# Fitting a nanobody to a MerR-family regulator

A protein surface that mixes greasy side chains with charges and exposed backbone poses a double problem: a binder has to cover the nonpolar parts without leaving buried polar groups short of partners. Such a site, formed mostly by helices and loops, was the subject here, on a MerR-family helix-turn-helix transcriptional regulator from Entomoplasmatales.

Target sequence: MKKLYLKDISKEIDLPEYVLRFYDKKGLIPFMNRDENNYRYIYYDKVSWLKTISCLKKAGMPLKEIKKYVDLALVGEQTFEERLKIILKQEKETLKQIEVLKEQLEFIQYKKEFYNKKSK

Starting nanobody: QVQLVESGGGLVQPGGSLRLSCAASGFTFSDYTMTWVRQAPGKGPEWIAVILNNGNTVRTDSTKGRFTISRDNAKNTLYLQMTSLKPEDTALYYCAKVKTFDFNITIDYRGPGTQVTVSS

The predicted pose of the binder on its target:
Amino acid sequence: MKKLYLKDISKEIDLPEYVLRFYDKKGLIPFMNRDENNYRYIYYDKVSWLKTISCLKKAGMPLKEIKKYVDLALVGEQTFEERLKIILKQEKETLKQIEVLKEQLEFIQYKKEFYNKKSK
Amino acid sequence: QVQLVESGGGLVQPGGSLRLSCAASGFTFSDYTMTWVRQAPGKGPEWIAVILNNGNTVRTDSTKGRFTISRDNAKNTLYLQMTSLKPEDTALYYCAKVKTFDFNITIDYRGPGTQVTVSS
């Protein structure tokens, strides 16, 4: 099976190598391997797993929850319901963030209109 | 051709111990995640524990820490150490080679299984 080292992984998923090392140190990549020279690698079939981990981190999911989600996924389909609960919780948090951003946008639009009145 | 052959099952008294073995051939054993699954009469399959190629393990809560998965990559052998056995552990135990699919792990090949019967 094809091995991807950190440099290859970094190109494949568009994340710096130091971010990948950070994720590994935090236990988010339980499928990370070390070769004979202690270099980190993953097998290619785990690229989609790293993409998912990255997306969850960017969505603001706490590291502890991401680790729980990955561990559940490693046990297969019998954990689908528990994994869904985690995703539904994150959906609620993301919707709250959207409402906050909408309020911020309303303020910015008010200031824009204020200055546009002076220019016209 | 992929072959998985389980052994070590049998009749045991409650509180007893068994060590299950799974001899693997026909693939590069050290490259793949392996699992033990059990199936009791009239029930669906239940994943017991998963071991990654790097030795990291994930186990389900159902055995409450009584079962330990391990592997010897040099001998192409997967193990399940079972302790404090209970009548509800009575099942067909089989090992499986898994594959990754869209952040999910599915059974690729399985063995015929070894019967474990816990009875006074």

However reasonable they seem, all structures and binding effects described here were computed, not measured. Numbering runs sequentially along each chain and follows no antibody scheme. Each candidate carried one or more swaps in the nanobody and was compared with the incumbent, the best design up to that point.

## CDR3 and CDR1 at the helices and the N-terminus

The first candidate, T to L at position 100, was predicted to weaken binding greatly. In CDR3, T100 had hydrogen-bonded to target D45 and K46 while resting against K46 and W49. With leucine, no reliable complex emerged. Either the missing hydroxyl or the larger side chain could have been responsible.

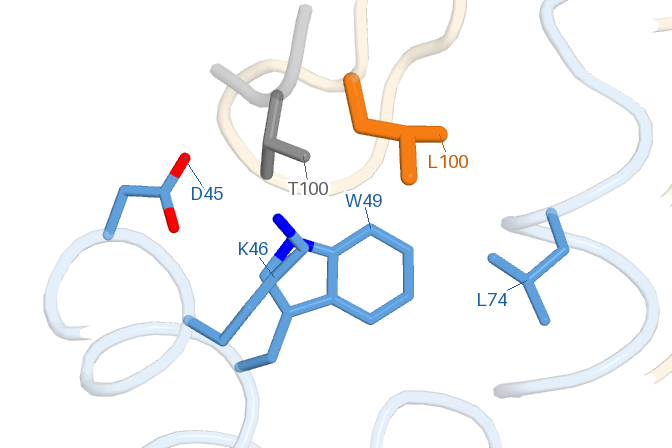
T to L at position 100, with the old side chain in gray, the new one in orange, and target D45, K46, W49 and L74 in blue. Here and below, any dashes link polar atoms that lie close in one sampled model; only those that persist from model to model count as bonds in the text.

Three swaps together, S to N at position 30, Y to M at position 32 and F to Y at position 103, ranked far worse. In CDR1, S30 had grazed target Y43, and Y32 had lain against target M1. In CDR3, F103 had sat among target W49, T52, Y69, V70 and A73. The candidate could not be placed with confidence, and no single swap could be blamed.

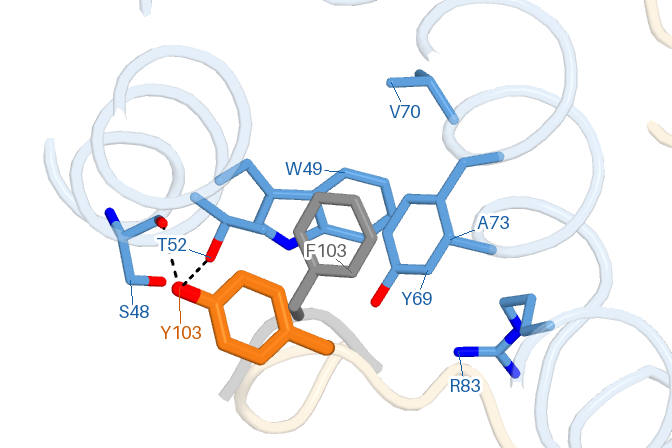
F to Y at position 103, among target W49, T52, Y69, V70 and A73.

Combining D to E at position 31, Y to F at position 32 and F to K at position 101 was expected to enhance affinity. Binder D31 had hydrogen-bonded to target Y43; the longer E31 bonded instead to the backbone of target M1 and touched both residues. Binder F32 kept the contact with M1, while K101 brushed target D45, S48 and W49 from a position that had made no lasting contact. The credit could not be divided, and all three swaps entered the incumbent.

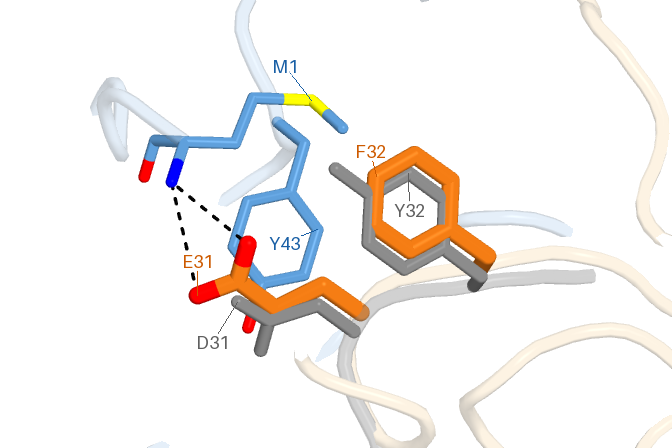
D to E at position 31 and Y to F at position 32, beside target M1 and Y43.

For N to D at position 104, the predicted effect was negative. The asparagine had only skimmed target W49, and the aspartate skimmed W49 and F80. Such faint contacts explained little, although a negative charge may have been unwelcome beside aromatic rings.

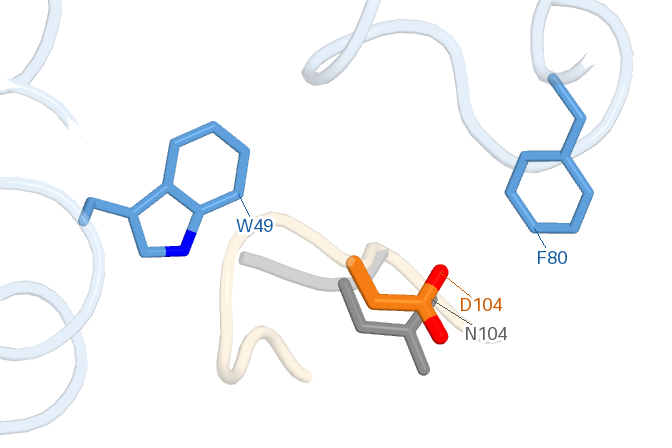
N to D at position 104, near target W49 and F80.

Swapping D to V at position 102 was expected to reduce affinity sharply. Binder D102 had hydrogen-bonded through its backbone to target S48, and the variant gave no trustworthy pose. Valine has the same backbone groups, so the cause may have been a change in loop shape.

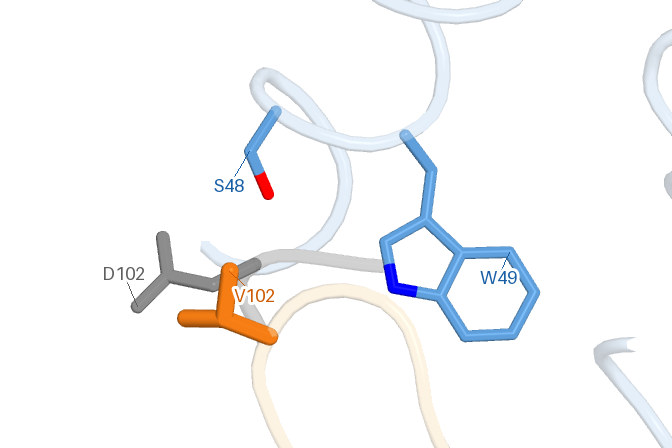
D to V at position 102, with target S48 and W49.

## CDR1 and CDR2 around target L74

The swap of T to F at position 33 was predicted to strengthen binding. Threonine had scarcely reached target K46, whereas the ring lay against target F31, K46 and L74. It probably filled spare room over nonpolar surface, which includes the hydrocarbon stem of a lysine. This candidate became the incumbent.

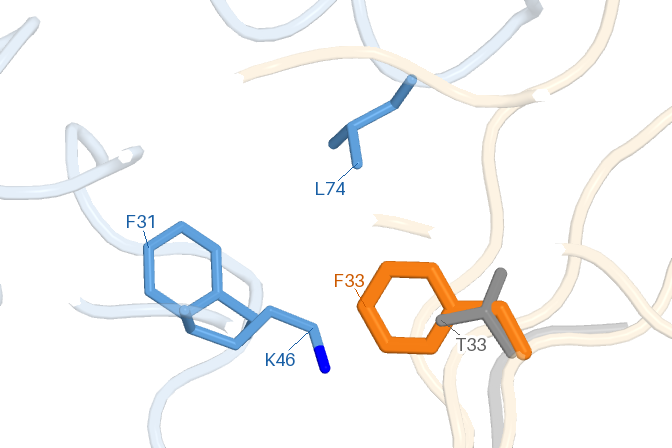
T to F at position 33, with target F31, K46 and L74.

With V to L at position 58, predicted binding was essentially unchanged. This CDR2 side chain stayed on target L74 and traded V75 for D71, apparently an even exchange. The incumbent kept valine.

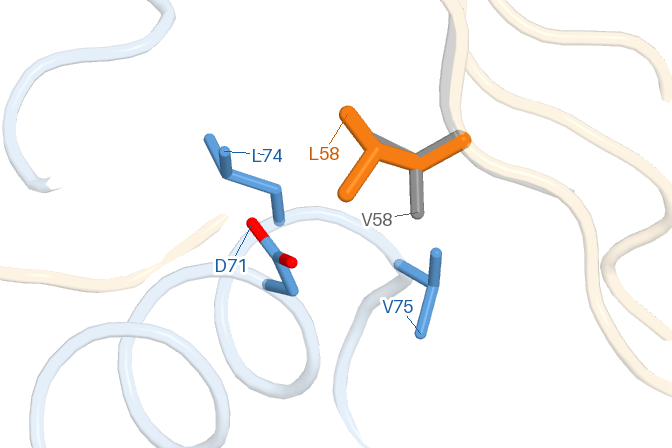
V to L at position 58, beside target D71, L74 and V75.

A candidate with E to M at position 31, F to Y at position 33 and R to F at position 59 ranked worse. Binder M31 still touched target M1 but lost the hydrogen bond and the contact with target Y43. Binder Y33 retained only target K46, and position 59 gave up a faint touch on target V75. Elsewhere, hydrogen bonds to target N33 and D45 disappeared, and binder D61 came near the like charge of target E82. Any of these changes might have contributed.

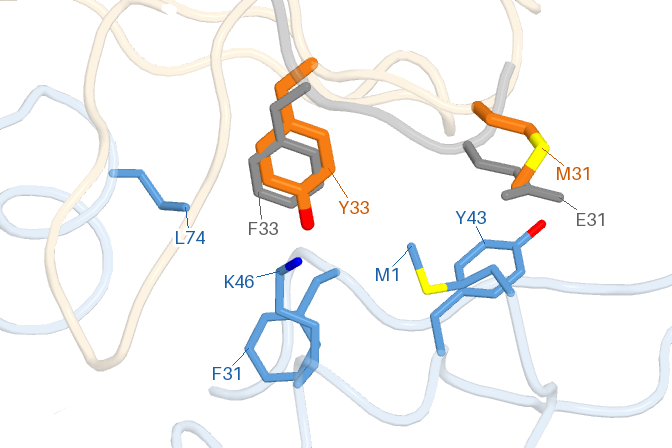
F to Y at position 33 and E to M at position 31, with target M1, F31, Y43, K46 and L74.

## CDR3 between target W49 and A73

Trimming I to A at position 105 had a positive predicted effect. Isoleucine had leaned on target W49 and L74. Alanine kept L74 and formed a main-chain hydrogen bond with the backbone of target A73, suggesting that a smaller side chain let the loop draw closer. Among other shifts, binder V50 met target L74 and binder N104 met target G76, although hydrogen bonds to target S48 and Q78 were lost. The alanine was carried forward.

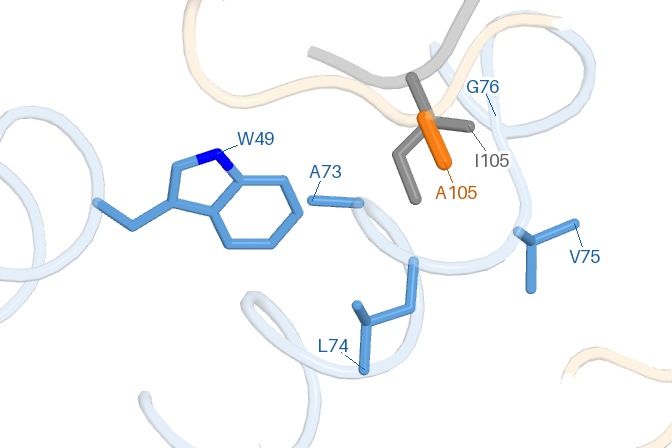
I to A at position 105, with target W49, A73 and L74.

Changing T to V at position 100 left the ranking about the same. Valine preserved the packing against target K46 and W49 without threonine's hydrogen bonds. Since the two residues have nearly the same shape, leucine's earlier result probably reflected size or branching more than the missing hydroxyl. Threonine stayed.

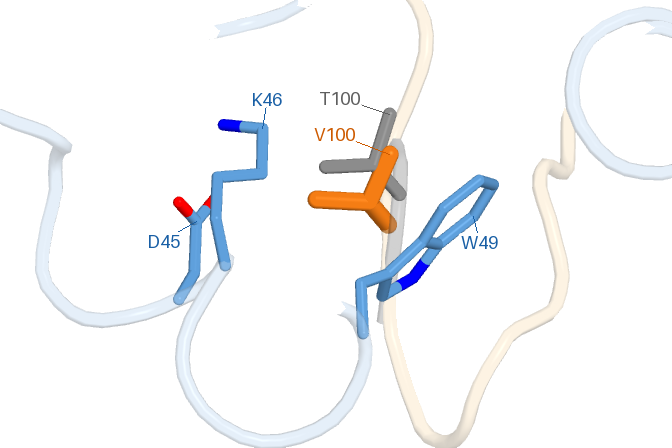
T to V at position 100, beside target D45, K46 and W49.

The predicted effect of F to K at position 103 was strongly negative. The ring had occupied the largely nonpolar pocket lined by target W49, T52, Y69, V70 and A73, and lysine yielded no dependable model of the complex. The cost of burying a charge was a likely reason.

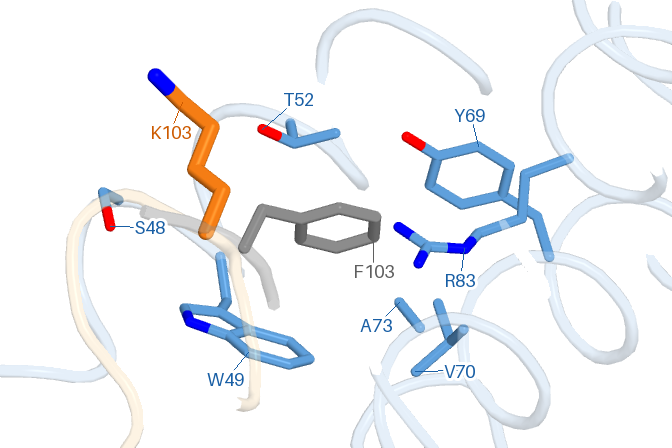
F to K at position 103, among target W49, T52, Y69, V70 and A73.

The candidate with A to Y at position 105 ranked far worse. Tyrosine spread over target L74, V75 and G76 and hydrogen-bonded to the V75 backbone, but the main-chain bond to target A73 vanished. As with isoleucine, bulk seemed to prevent that close approach, and the added contacts did not compensate.

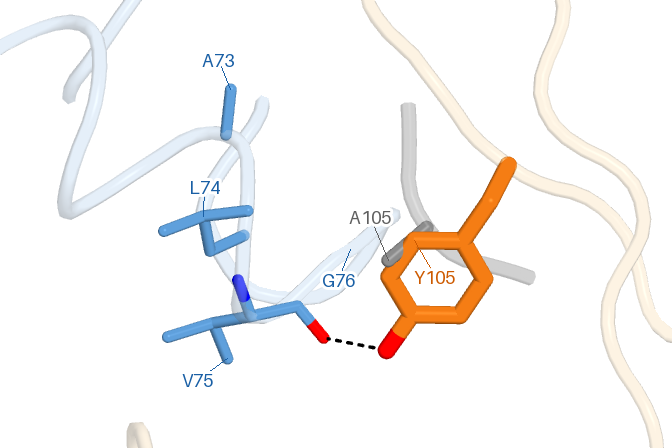
A to Y at position 105, with target A73, L74, V75 and G76.

Tried alone, F to Y at position 103 was predicted to weaken binding severely. The ring remained in the pocket but lost target V70, and its backbone no longer bonded to target R83. The only added group was a hydroxyl, which the pocket apparently accommodated poorly. This swap might therefore have sufficed to sink the earlier candidate that contained it.

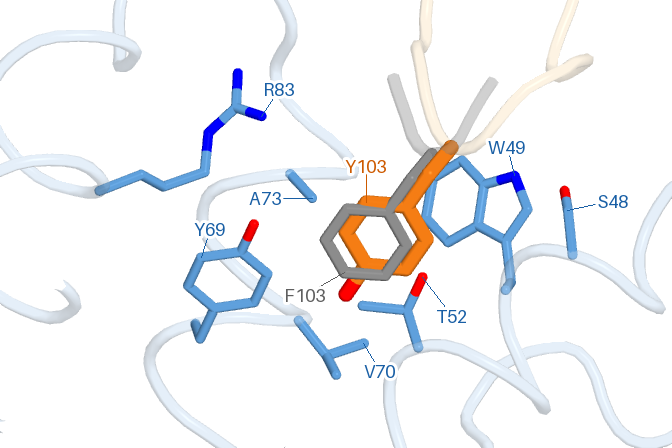
F to Y at position 103, with target W49, Y69, V70 and R83.

Together, F to D at position 33, N to G at position 56 and N to T at position 104 were expected to reduce affinity greatly. Binder F33 had covered target F31, K46 and L74, and binder N56 had bonded to the backbone of target P30. Binder N104 by now rested on target G76 and F80 and bonded to R83. With all three altered, no credible pose was found, and their effects could not be separated.

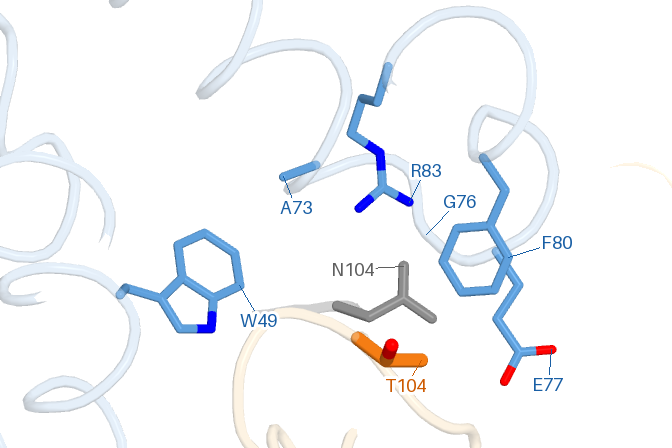
N to T at position 104, near target G76, F80 and R83.

Exchanging F to M at position 103 made little difference to predicted affinity. Methionine reached the same pocket residues, including target V70. Set beside lysine and tyrosine, it suggested that nonpolar bulk of the right size mattered more than aromaticity. The incumbent retained phenylalanine.

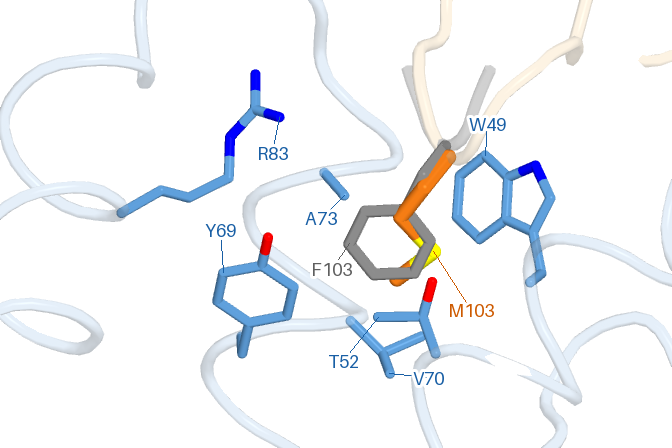
F to M at position 103, among target W49, T52, Y69, V70 and A73.

## The surface around target P30, K46 and D71

The swap of N to Y at position 56 ranked better. Asparagine had offered a hydrogen bond to the backbone of target P30. Tyrosine gave that up, lay across target P30, D71 and L74, and hydrogen-bonded to target K67 and D71. A ring with a polar tip plausibly suited this border between nonpolar and charged surface, and it joined the incumbent.

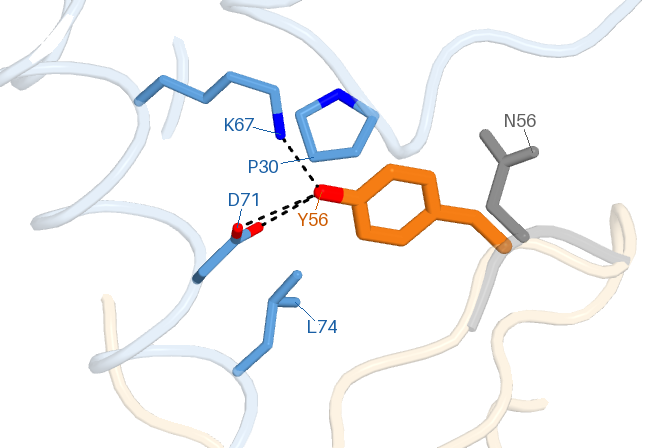
N to Y at position 56, with target P30, K67, D71 and L74.

For F to E at position 33, Y to L at position 56 and T to L at position 100, the combined predicted effect was strongly negative. Binder E33 formed a salt bridge with target K46 but lost the ring's packing. Binder L56 kept only target P30, and binder L100 touched target K46, W49 and L74 without hydrogen bonds. Leucine at 100 had already fared badly alone, but its share here was uncertain. The salt bridge did not rescue the combination.

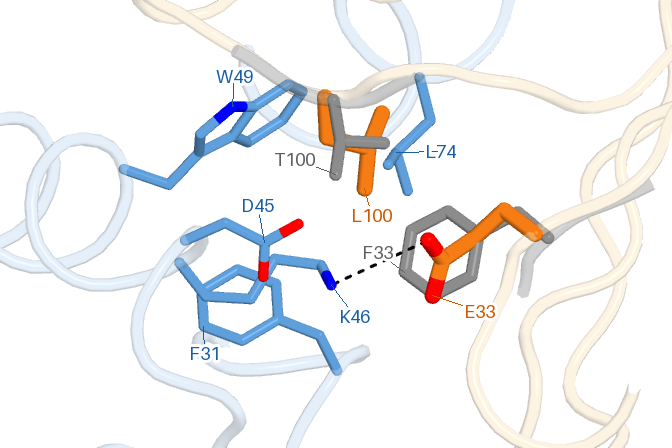
T to L at position 100 and F to E at position 33, with target F31, D45, K46, W49 and L74.

## The whole interface

The best design overall had this sequence: QVQLVESGGGLVQPGGSLRLSCAASGFTFSEFFMTWVRQAPGKGPEWIAVILNNGYTVRTDSTKGRFTISRDNAKNTLYLQMTSLKPEDTALYYCAKVKTKDFNATIDYRGPGTQVTVSS

It carried E31, F32, F33, Y56, K101 and A105, ranked far better than the starting nanobody, and had a confidently predicted interface.

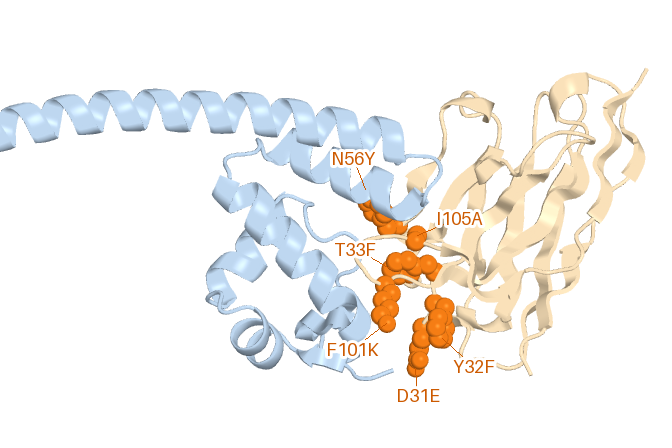
The final complex, with the target in pale blue, the binder in pale orange and the side chains that differ from the start as orange spheres.

In CDR3, the predictions favored a nonpolar side chain, F or M, at binder position 103, in the pocket between target W49 and Y69. They favored compact, beta-branched T or V at position 100, and a small alanine at 105, where the backbone could pair with target A73. Around target L74, they preferred phenylalanine at binder position 33 and tyrosine at 56, with either V or L at 58. Binder E31, F32 and K101 were supported only as a group. Binder W47, V50, L52, N53 and N54 also made contacts but were never varied.

The swaps to avoid, by these predictions, were lysine or tyrosine at 103, leucine at 100, bulky residues at 105, valine at 102 and aspartate at 104. The modelled site rewarded added bulk only where there seemed to be room for it, and elsewhere preferred side chains small enough to let the loop lie close.